Helix by helix, loop by loop: testing mutations in a minibinder for adenosylcobinamide kinase

The target is adenosylcobinamide kinase from Eubacteriales. Every structure and every effect described here was computed from models of the interface; nothing was measured in the lab.

Target sequence: MNCELKNASHFITKGCLNLILIFGGAYSGKLSFVKEKFGILDEEVLTLDNIDNLEIDFSKKVINNFHMFTYKMSLENKDPLQYILENKDLFKEKIIISDDICQGIVPLKKEDRFWRENTGRCLQYISSNSKAIYRVFCGIPMVIKDDE
Starting minibinder: SDVMARFERIKAEVENDPEAREALQQDVREYSELVRRAENGELPEGYVVKPSEENRMIHRMFVEYFKSQQ

Backbone model:
């Protein structure tokens, strides 16, 4: 973890993707914050809320519910981090919104634990390649990482 | 007072929604852990956790609220 984050703080690594990550609880108001902060229109948002169609539409600026994409990949025994790595150019400059599912009560089912692990690895990579990170709690953003 | 109004509104919103209430309680715990790690220098290099006064106030209100419910 720490070694990867140190590497990700290199300007070259950050400059390659320039992501923005917003995370927090399921009911924290993340999407509303993103729309207001960045002037995002509804048509610019991909919301991953249909289990039968969780394909990422890279024509959208905002990928909302990224944890659902990692959920689908985990159910299919696929590696969502590998997917990001293989599609880095398509992810450049995106705003990623995800629930924070990596802590709390450990699920009893293996597939739910696999989902948490996969999501955690993705969010660590996204965090390392983000120019800004916000945690939203009760509708109030907290700056976690902010580039100059 | 704006923070107090927000606290009361969210409390009312979760009152009759057990799933939302559980999610809020978990989010309170995760926020607490994040702040604790930041204060103890346990966060990765490059991370700055700068809670606003509004962040601190509303978090404290919900910590006490859930504590009183036990």
């Amino acid at each position: 973890m720490n070694c990867e984050l140190k590497n990700a703080s290199h300007f070259i690594t950050k400059g390659c993707l320039n992501l923005i990550l917003i995370f927090g609880g399921a009911y924290s108001g993340k999407l509303s914050f993103v729309k207001e902060k960045f002037g995002i229109l509804d048509e610019e948002v991909l919301t991953l809320d249909n289990i039968d169609n969780l394909e990422i539409d890279f024509s959208k600026k905002v990928i909302n519910n990224f944890h659902m994409f990692t959920y689908k990949m985990s159910l299919e025994n696929k590696d969502p981090l590998q997917y990001i790595l293989e599609n880095k150019d398509l992810f450049k400059e995106k705003i990623i919104i995800s629930d924070d599912i990596c802590q709390g009560i450990v699920p009893l089912k293996k597939e739910d634990r696999f989902w948490r692990e996969n999501t955690g690895r993705c969010l660590q990579y996204i965090s390392s390649n983000s120019k800004a990170i916000y945690r939203v709690f009760c509708g109030i953003p907290m700056v976690i990482k902010d580039d100059e | 007072s704006d923070v107090m109004a927000r606290f009361e509104r969210i409390k009312a919103e979760v009152e009759n929604d057990p799933e939302a209430r559980e999610a809020l309680q978990q989010d309170v715990r995760e926020y607490s852990e994040l702040v604790r790690r930041a204060e103890n220098g346990e966060l990765p290099e490059g991370y700055v956790v700068k809670p606003s006064e509004e962040n601190r106030m509303i978090h404290r209100m919900f910590v006490e609220y859930f504590k009183s419910q036990q």

What happens when a charged loop residue and an aromatic helix residue both become smaller and aliphatic? The first mutant is K50V + F62L. In the starting design, the parent for now, the binder's Lys50 sits in a loop and only grazes the target's Met142 and Val143, while Phe62, on the third helix, rests against Cys138. The pair is predicted to destabilize the complex strongly, and the parent stays. The model finds no reliable placement for the mutant, so there are no new contacts to read. Leucine lacks the aromatic ring of Phe62, which may matter beside Cys138, but the two mutations can't be separated.

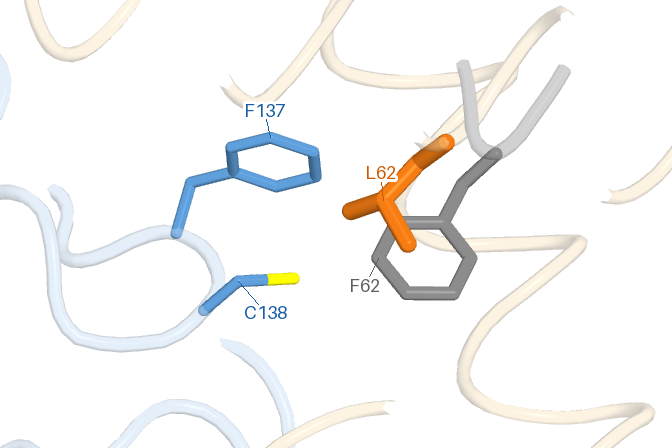
Close-up of F62L near the target's Phe137 and Cys138, with the old side chain in gray, the new one in orange and the target's residues in blue. In every panel, a dashed line is a polar contact in that particular model; the text goes by what most predictions agree on, which may be fewer bonds.

Can the second helix trade an acid for a histidine while the loop gives up a tyrosine? The mutant is E30H + Y47V. Glu30 forms a salt bridge with the target's Arg135 and lies against Gln103, but it is also near Asp100, which carries the same negative charge. Tyr47, in the loop, covers Ile133 and Ile144. The modelled interaction gets weaker, and the parent is kept. His30 holds on to Gln103 alone, and Val47 has only a light touch on Ile144. A likely contributor is the smaller side chain at 47, which covers less of the target's hydrophobic surface.

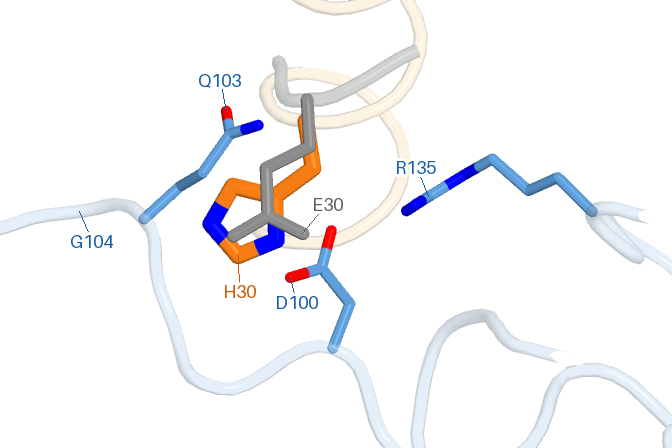
Close-up of E30H, with the target's Asp100, Gln103, Gly104 and Arg135.

Do two charged residues facing the same stretch of target do better as hydrophobic ones? R6F + E54I puts that to the test. Arg6, on the first helix, uses its side chain to hydrogen-bond the backbone of Cys138 and also lies along Ile140. Glu54, on the third helix, contacts Ile140 too. The predicted effect is strongly negative, so the parent is unchanged. Again the model gives no dependable arrangement to inspect. Phenylalanine cannot make the side-chain hydrogen bond that Arg6 makes, which may be part of the cost, though Ile54 could share the blame.

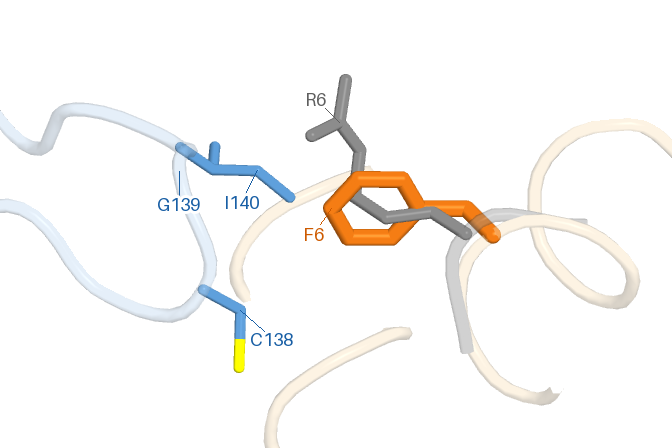
Close-up of R6F beside the target's Cys138, Gly139 and Ile140.

Does a charge that doesn't reach the target matter? E64A removes one from the third helix, where Glu64 has no lasting contact with the kinase. Predicted binding hardly moves, and the parent carries on. Ala64 makes no contact either, so the likely explanation is simply that this side chain plays no direct part in the interface.

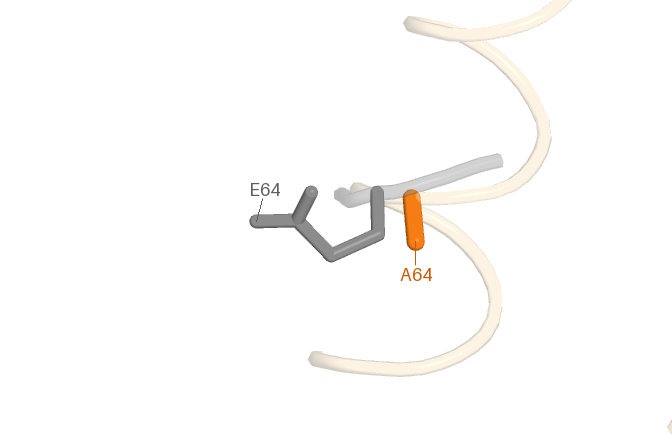
Close-up of E64A, where no target residue is close enough to be drawn.

What if an acid on the second helix becomes a base, and an asparagine on the third becomes isoleucine? In the parent, Asp27 pairs with Arg135 in a salt bridge, hydrogen-bonds the backbone of Gly25 and rests on Phe137. Asn55 hydrogen-bonds the backbone of Pro141. The mutant D27K + N55I is predicted to bind far more weakly, and it is dropped. No trustworthy pose comes out of the model. Lysine would bring a positive charge towards the positive Arg135, a plausible source of trouble, but Ile55 also loses a polar group, and the pair doesn't show which change weighs more.

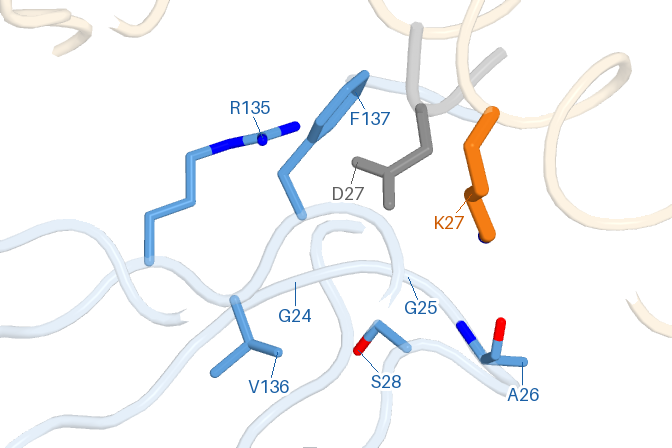
Close-up of D27K, with target residues including Gly25, Arg135 and Phe137.

Can the loop that runs beside Ile144 use a bigger aromatic and a more polar neighbor? The mutant is Y47W + V48T. Tyr47 covers Ile133 and Ile144, and Val48 is joined to Ile144 by a hydrogen bond between the two backbones. Together the mutations are predicted to stabilize the complex. Trp47 keeps both isoleucines and adds Phe23, while Thr48 keeps the backbone link and adds a side-chain hydrogen bond to the backbone of Ile144. Elsewhere, Leu34 loses its contact with Met142. The larger aromatic surface probably helps in this hydrophobic patch, but the share owed to each mutation is unknown. Y47W + V48T is carried forward as the new parent.

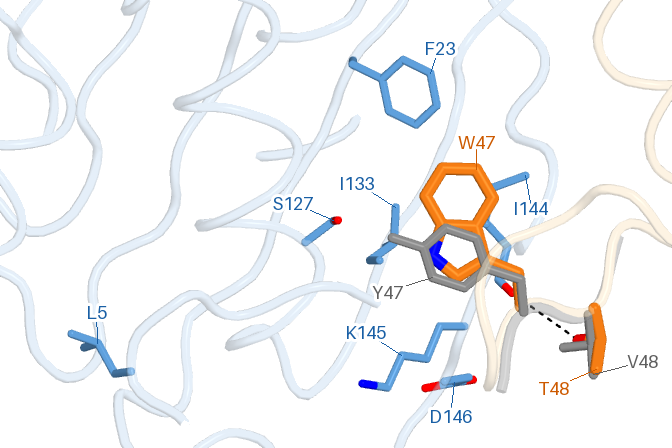
Close-up of Y47W + V48T, with target residues including Phe23, Ile133 and Ile144.

Does the loop need its proline at position 51? Pro51 lies against Met142, and P51K swaps it for a long, charged side chain. The predicted effect is close to nil, so the parent stays as it is. Lys51 still rests on Met142, and Leu34 regains its own contact there. The carbon chain of lysine can probably cover the methionine about as well as proline does.

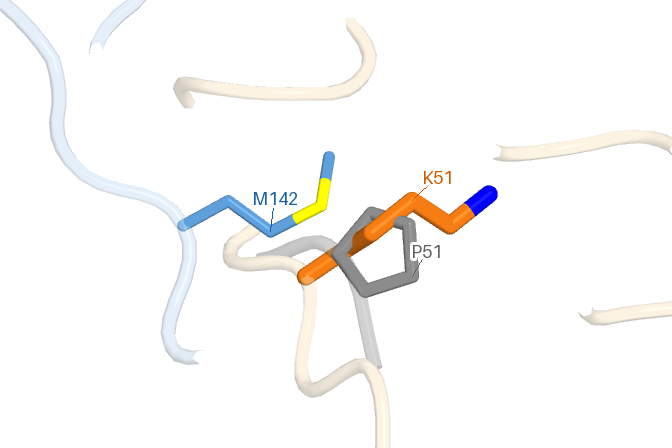
Close-up of P51K next to the target's Met142.

How does the third helix take an aromatic ring in place of isoleucine? The mutant is E45Q + I58F. Glu45, in a loop, has no stable partner on the target, whereas Ile58 touches Phe137, Cys138 and Ile140. The modelled interaction gets weaker, and the parent holds its place. Phe58 keeps only Ile140, Gln45 remains without a partner, and two neighbors lose ground: Glu30 leaves Gln103 and His59 leaves Phe137. The bulkier ring probably fits this spot less well than isoleucine, though E45Q was changed alongside it.

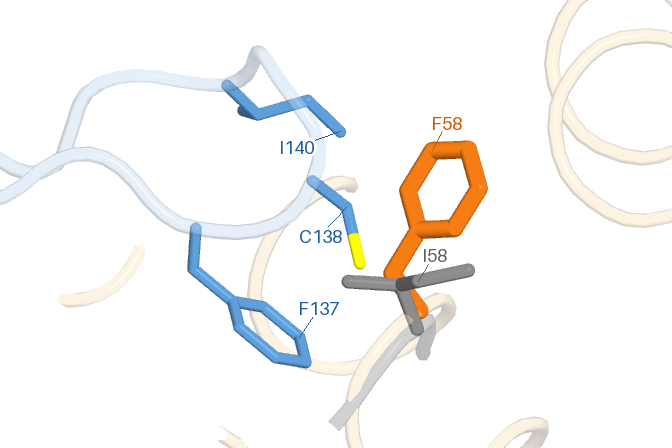
Close-up of I58F, with the target's Phe137, Cys138 and Ile140.

Can Phe6 work with a different partner, here an asparagine in place of a tyrosine? R6F + Y31N asks. Arg6 makes its hydrogen bond to the backbone of Cys138 and lies on Ile140, and Tyr31, on the second helix, covers Phe137 and Met142. Predicted binding is weaker, so neither mutation is kept. Phe6 retains Ile140 but not the hydrogen bond. Asn31 gains a hydrogen bond to Arg135 and stays on Phe137 but gives up Met142, and Asn55 loses its hydrogen bond to the backbone of Pro141. The lost polar contact at Arg6 is a reasonable suspect, though not a proven one.

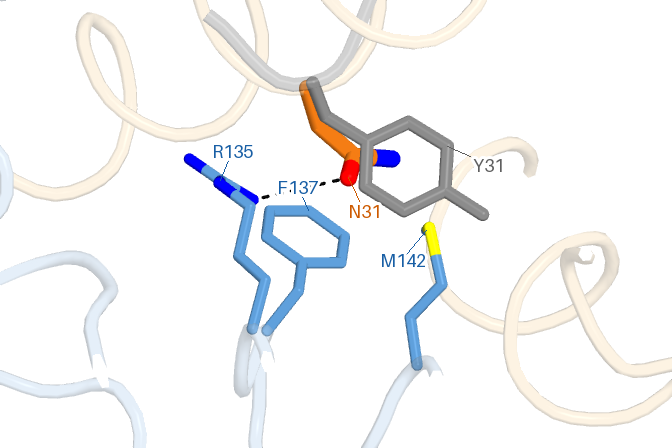
Close-up of Y31N, with the target's Arg135, Phe137 and Met142.

Do larger aromatics on two helices add up to a better grip? The mutant I10W + I58Y replaces Ile10, on the first helix against Cys138, and Ile58, which sits on Phe137, Cys138 and Ile140. It is predicted to destabilize the complex, and the parent remains. Yet Trp10 reaches Tyr27 and Ser28 as well as Cys138, and it hydrogen-bonds the backbone of Cys138. Tyr58 keeps Phe137 and Ile140 but not Cys138. Around them, Leu24 and Phe62 reach Phe137 and Leu34 reaches Met142, while Tyr31 and His59 let go of Phe137. The contacts alone don't explain the loss.

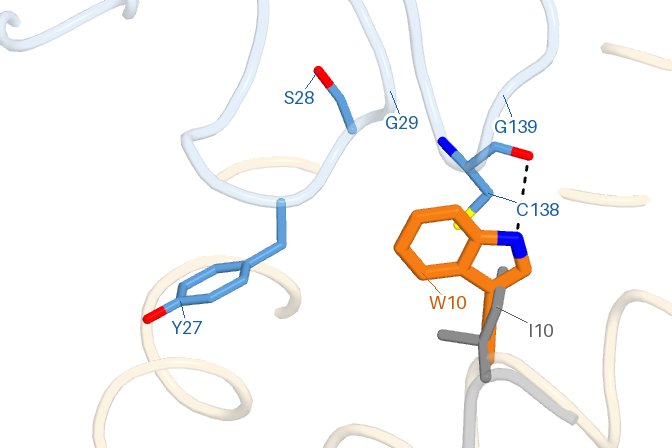
Close-up of I10W, with target residues including Tyr27, Ser28 and Cys138.

Can proline stand in for the acid at 27? In D27P + V49A, the Asp27 being replaced has its salt bridge with Arg135, its side-chain hydrogen bond to the backbone of Gly25, and contact with Gly25 and Phe137. Val49, in the loop, lies on Met142. The outcome is roughly level with the parent, which is kept. Pro27 stays on Phe137 and hydrogen-bonds Arg135 through its own backbone, and Ala49 forms a backbone-to-backbone hydrogen bond with Ile144. Leu24 gains Phe137, Leu34 gains Met142, His59 gains a hydrogen bond to Arg135, and Tyr31 loses Phe137. These gains may offset the lost salt bridge.

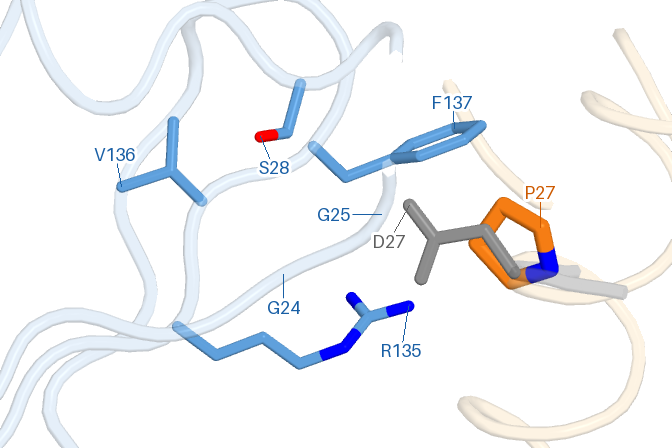
Close-up of D27P, with target residues including Gly25, Arg135 and Phe137.

And histidine at 27, with tryptophan on the facing helix? D27H + H59W changes the same Asp27, with its ties to Arg135, Gly25 and Phe137, along with His59, which rests on Phe137. The modelled interaction becomes much weaker, and the parent is retained. The model offers no placement firm enough to interpret. Losing the acid can't be the whole story, since Pro27 lost it too at little predicted cost in its own pairing, so the cause stays open.

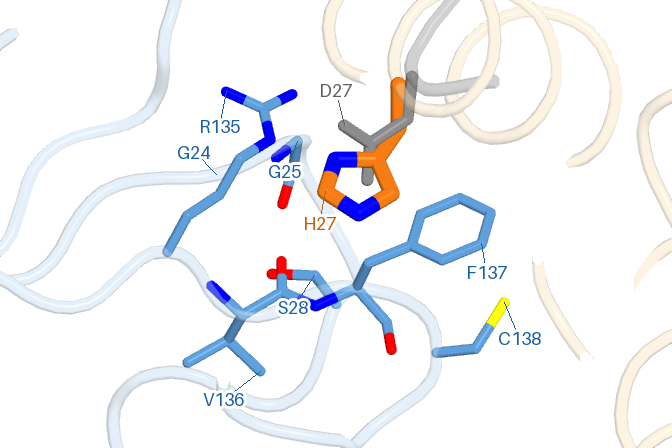
Close-up of D27H, laid onto the earlier design's pose, with target residues including Gly25, Arg135 and Phe137.

What does one extra carbon do at position 55? N55Q lengthens the side chain while keeping its chemistry. Asn55 contributes a hydrogen bond to the backbone of Pro141. As a single mutation, N55Q is predicted to stabilize the complex. Gln55 keeps that hydrogen bond and also covers Ile140 and Met142, while Ile58 gives up its contact with Ile140. The added length is the likely reason, since it gains hydrophobic contact without giving up polarity. N55Q joins Y47W + V48T in the parent.

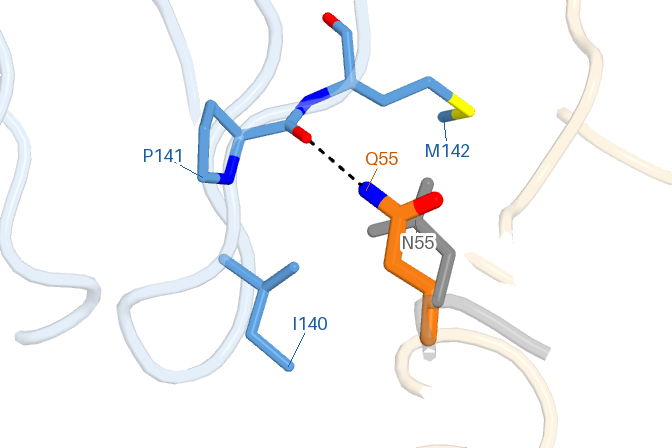
Close-up of N55Q, with the target's Ile140, Pro141 and Met142.

Can the second helix gain a positive charge at one position and lose a negative one at another? The mutant is A20R + E30S. Ala20 touches Tyr27. In the current parent, Glu30 has no favorable contact left in the model and sits near the like-charged Asp100. The predicted effect is positive. Ser30 hydrogen-bonds both Asp100 and Arg135 and rests on Gln103, Arg20 keeps to Tyr27, and the neighboring Glu19 now contacts and hydrogen-bonds Tyr27. Relief from the repulsion with Asp100 probably helps, but A20R may contribute too. Both mutations enter the parent.

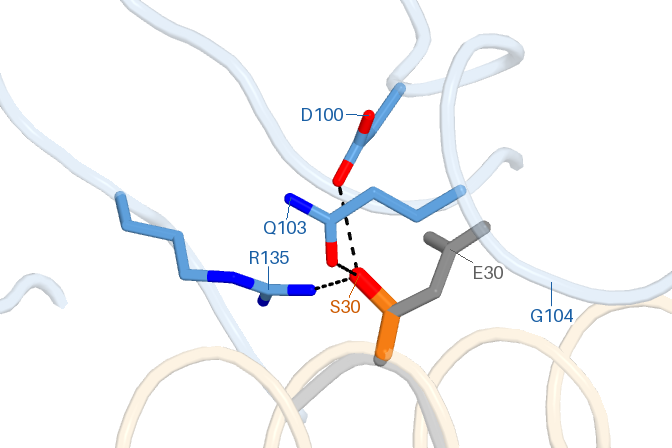
Close-up of E30S, with the target's Asp100, Gln103, Gly104 and Arg135.

Does Glu54 do better as a hydrophobic residue when it changes alone? It lies against Ile140, and E54V offers that isoleucine an aliphatic partner. Predicted binding is about the same, and the parent stands. Val54 only skims Ile140. Valine is the shorter side chain, so any benefit of its hydrophobicity may be cancelled by reduced reach.

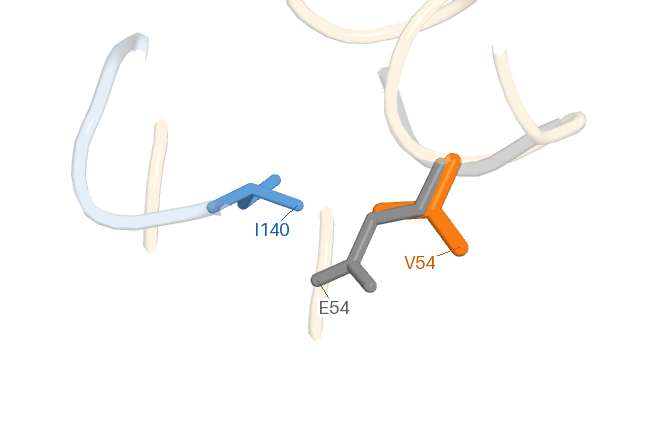
Close-up of E54V beside the target's Ile140.

Is the aromatic ring of Tyr31 needed? E22T + Y31L removes it, together with an acid at Glu22 that makes only slight contact with Ile105. Tyr31 here covers Arg135 and Phe137. The mutant comes out nearly even with the parent, which isn't replaced. Leu31 covers the same two residues, and Thr22 has no lasting contact. A plain hydrophobic side chain is probably enough at 31.

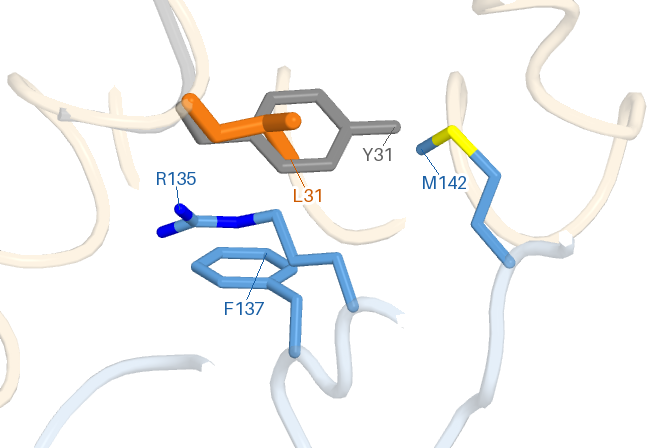
Close-up of Y31L, with the target's Arg135, Phe137 and Met142.

Does it matter which positive side chain sits at position 50? K50R exchanges a lysine that just brushes Met142 for an arginine. The model sees no real difference, and the parent is unchanged. Arg50 brushes the same methionine, and the charge is the same, so a flat result is unsurprising.

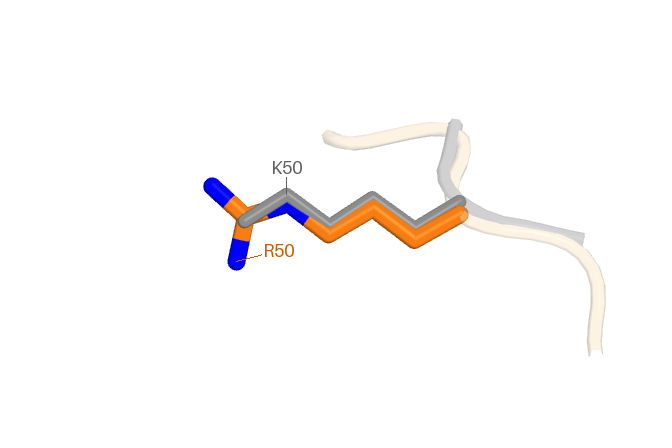
Close-up of K50R, where no target residue is close enough to be drawn.

How much does the length of the acid at 19 matter? E19D + K50R shortens Glu19, which contacts and hydrogen-bonds Tyr27, and repeats the arginine swap for the lightly placed Lys50. The predicted effect is again negligible, and the parent keeps Glu19 and Lys50. Asp19 has little more than a glancing contact with Tyr27, and Arg50 is as marginal as before. Because K50R alone changed little, the hydrogen bond from Glu19 probably adds little to predicted binding.

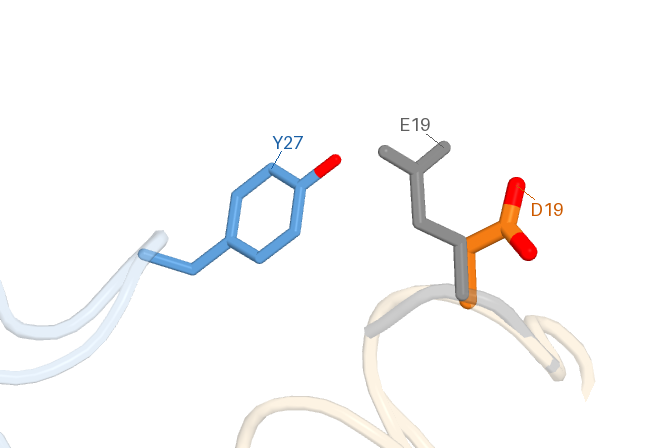
Close-up of E19D next to the target's Tyr27.

The best design overall is therefore the parent carrying A20R + E30S + Y47W + V48T + N55Q, and its predicted binding is much stronger than that of the starting minibinder.

Final design: SDVMARFERIKAEVENDPERREALQQDVRSYSELVRRAENGELPEGWTVKPSEEQRMIHRMFVEYFKSQQ

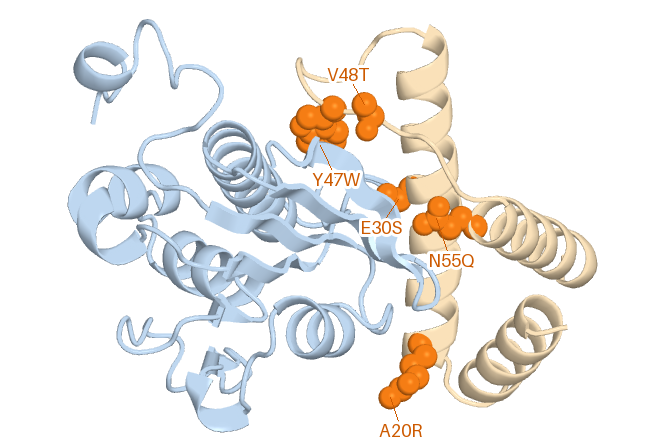
The whole final complex, with the target in pale blue, the binder in pale orange, and the side chains that differ from the start as orange spheres.

What do the predictions favor against this target? In the loop, they favor a broad aromatic at 47, over Phe23, Ile133 and Ile144, followed by a residue at 48 that keeps the backbone link to Ile144. Threonine adds a side-chain hydrogen bond there, although it was tested only together with Trp47. On the third helix, position 55 wants a polar side chain long enough to hydrogen-bond the backbone of Pro141 and still cover Ile140. This is the clearest lesson, because N55Q was tested alone.

On the second helix, position 30 lies between the target's Asp100 and Arg135. Small, neutral and polar serine does well there, though it arrived with Arg20. Asp27 is worth keeping for its salt bridge with Arg135: lysine and histidine both appeared in strongly weakened pairs. Proline was tolerated beside V49A, so the acid is favored rather than strictly required. Position 31 seems to accept either tyrosine or leucine over Phe137.

On the first helix, Arg6 is best left to hydrogen-bond the backbone of Cys138, since both pairs containing Phe6 were predicted to be weaker. Isoleucine is the safer choice at 10 and 58, where larger aromatics came with losses, and Phe62 is the safer choice against Cys138. All of these warnings come from paired mutations, so they are cautions rather than rules.

Positions 50, 51, 54 and 64 tolerated single changes with little predicted effect, which makes them reasonable places to adjust other properties. Two things are best avoided: placing a negative charge near Asp100 or a positive one near Arg135, and assuming that more contacts mean tighter binding. The Trp10 and Tyr58 mutant gained several contacts and was still predicted to bind more weakly.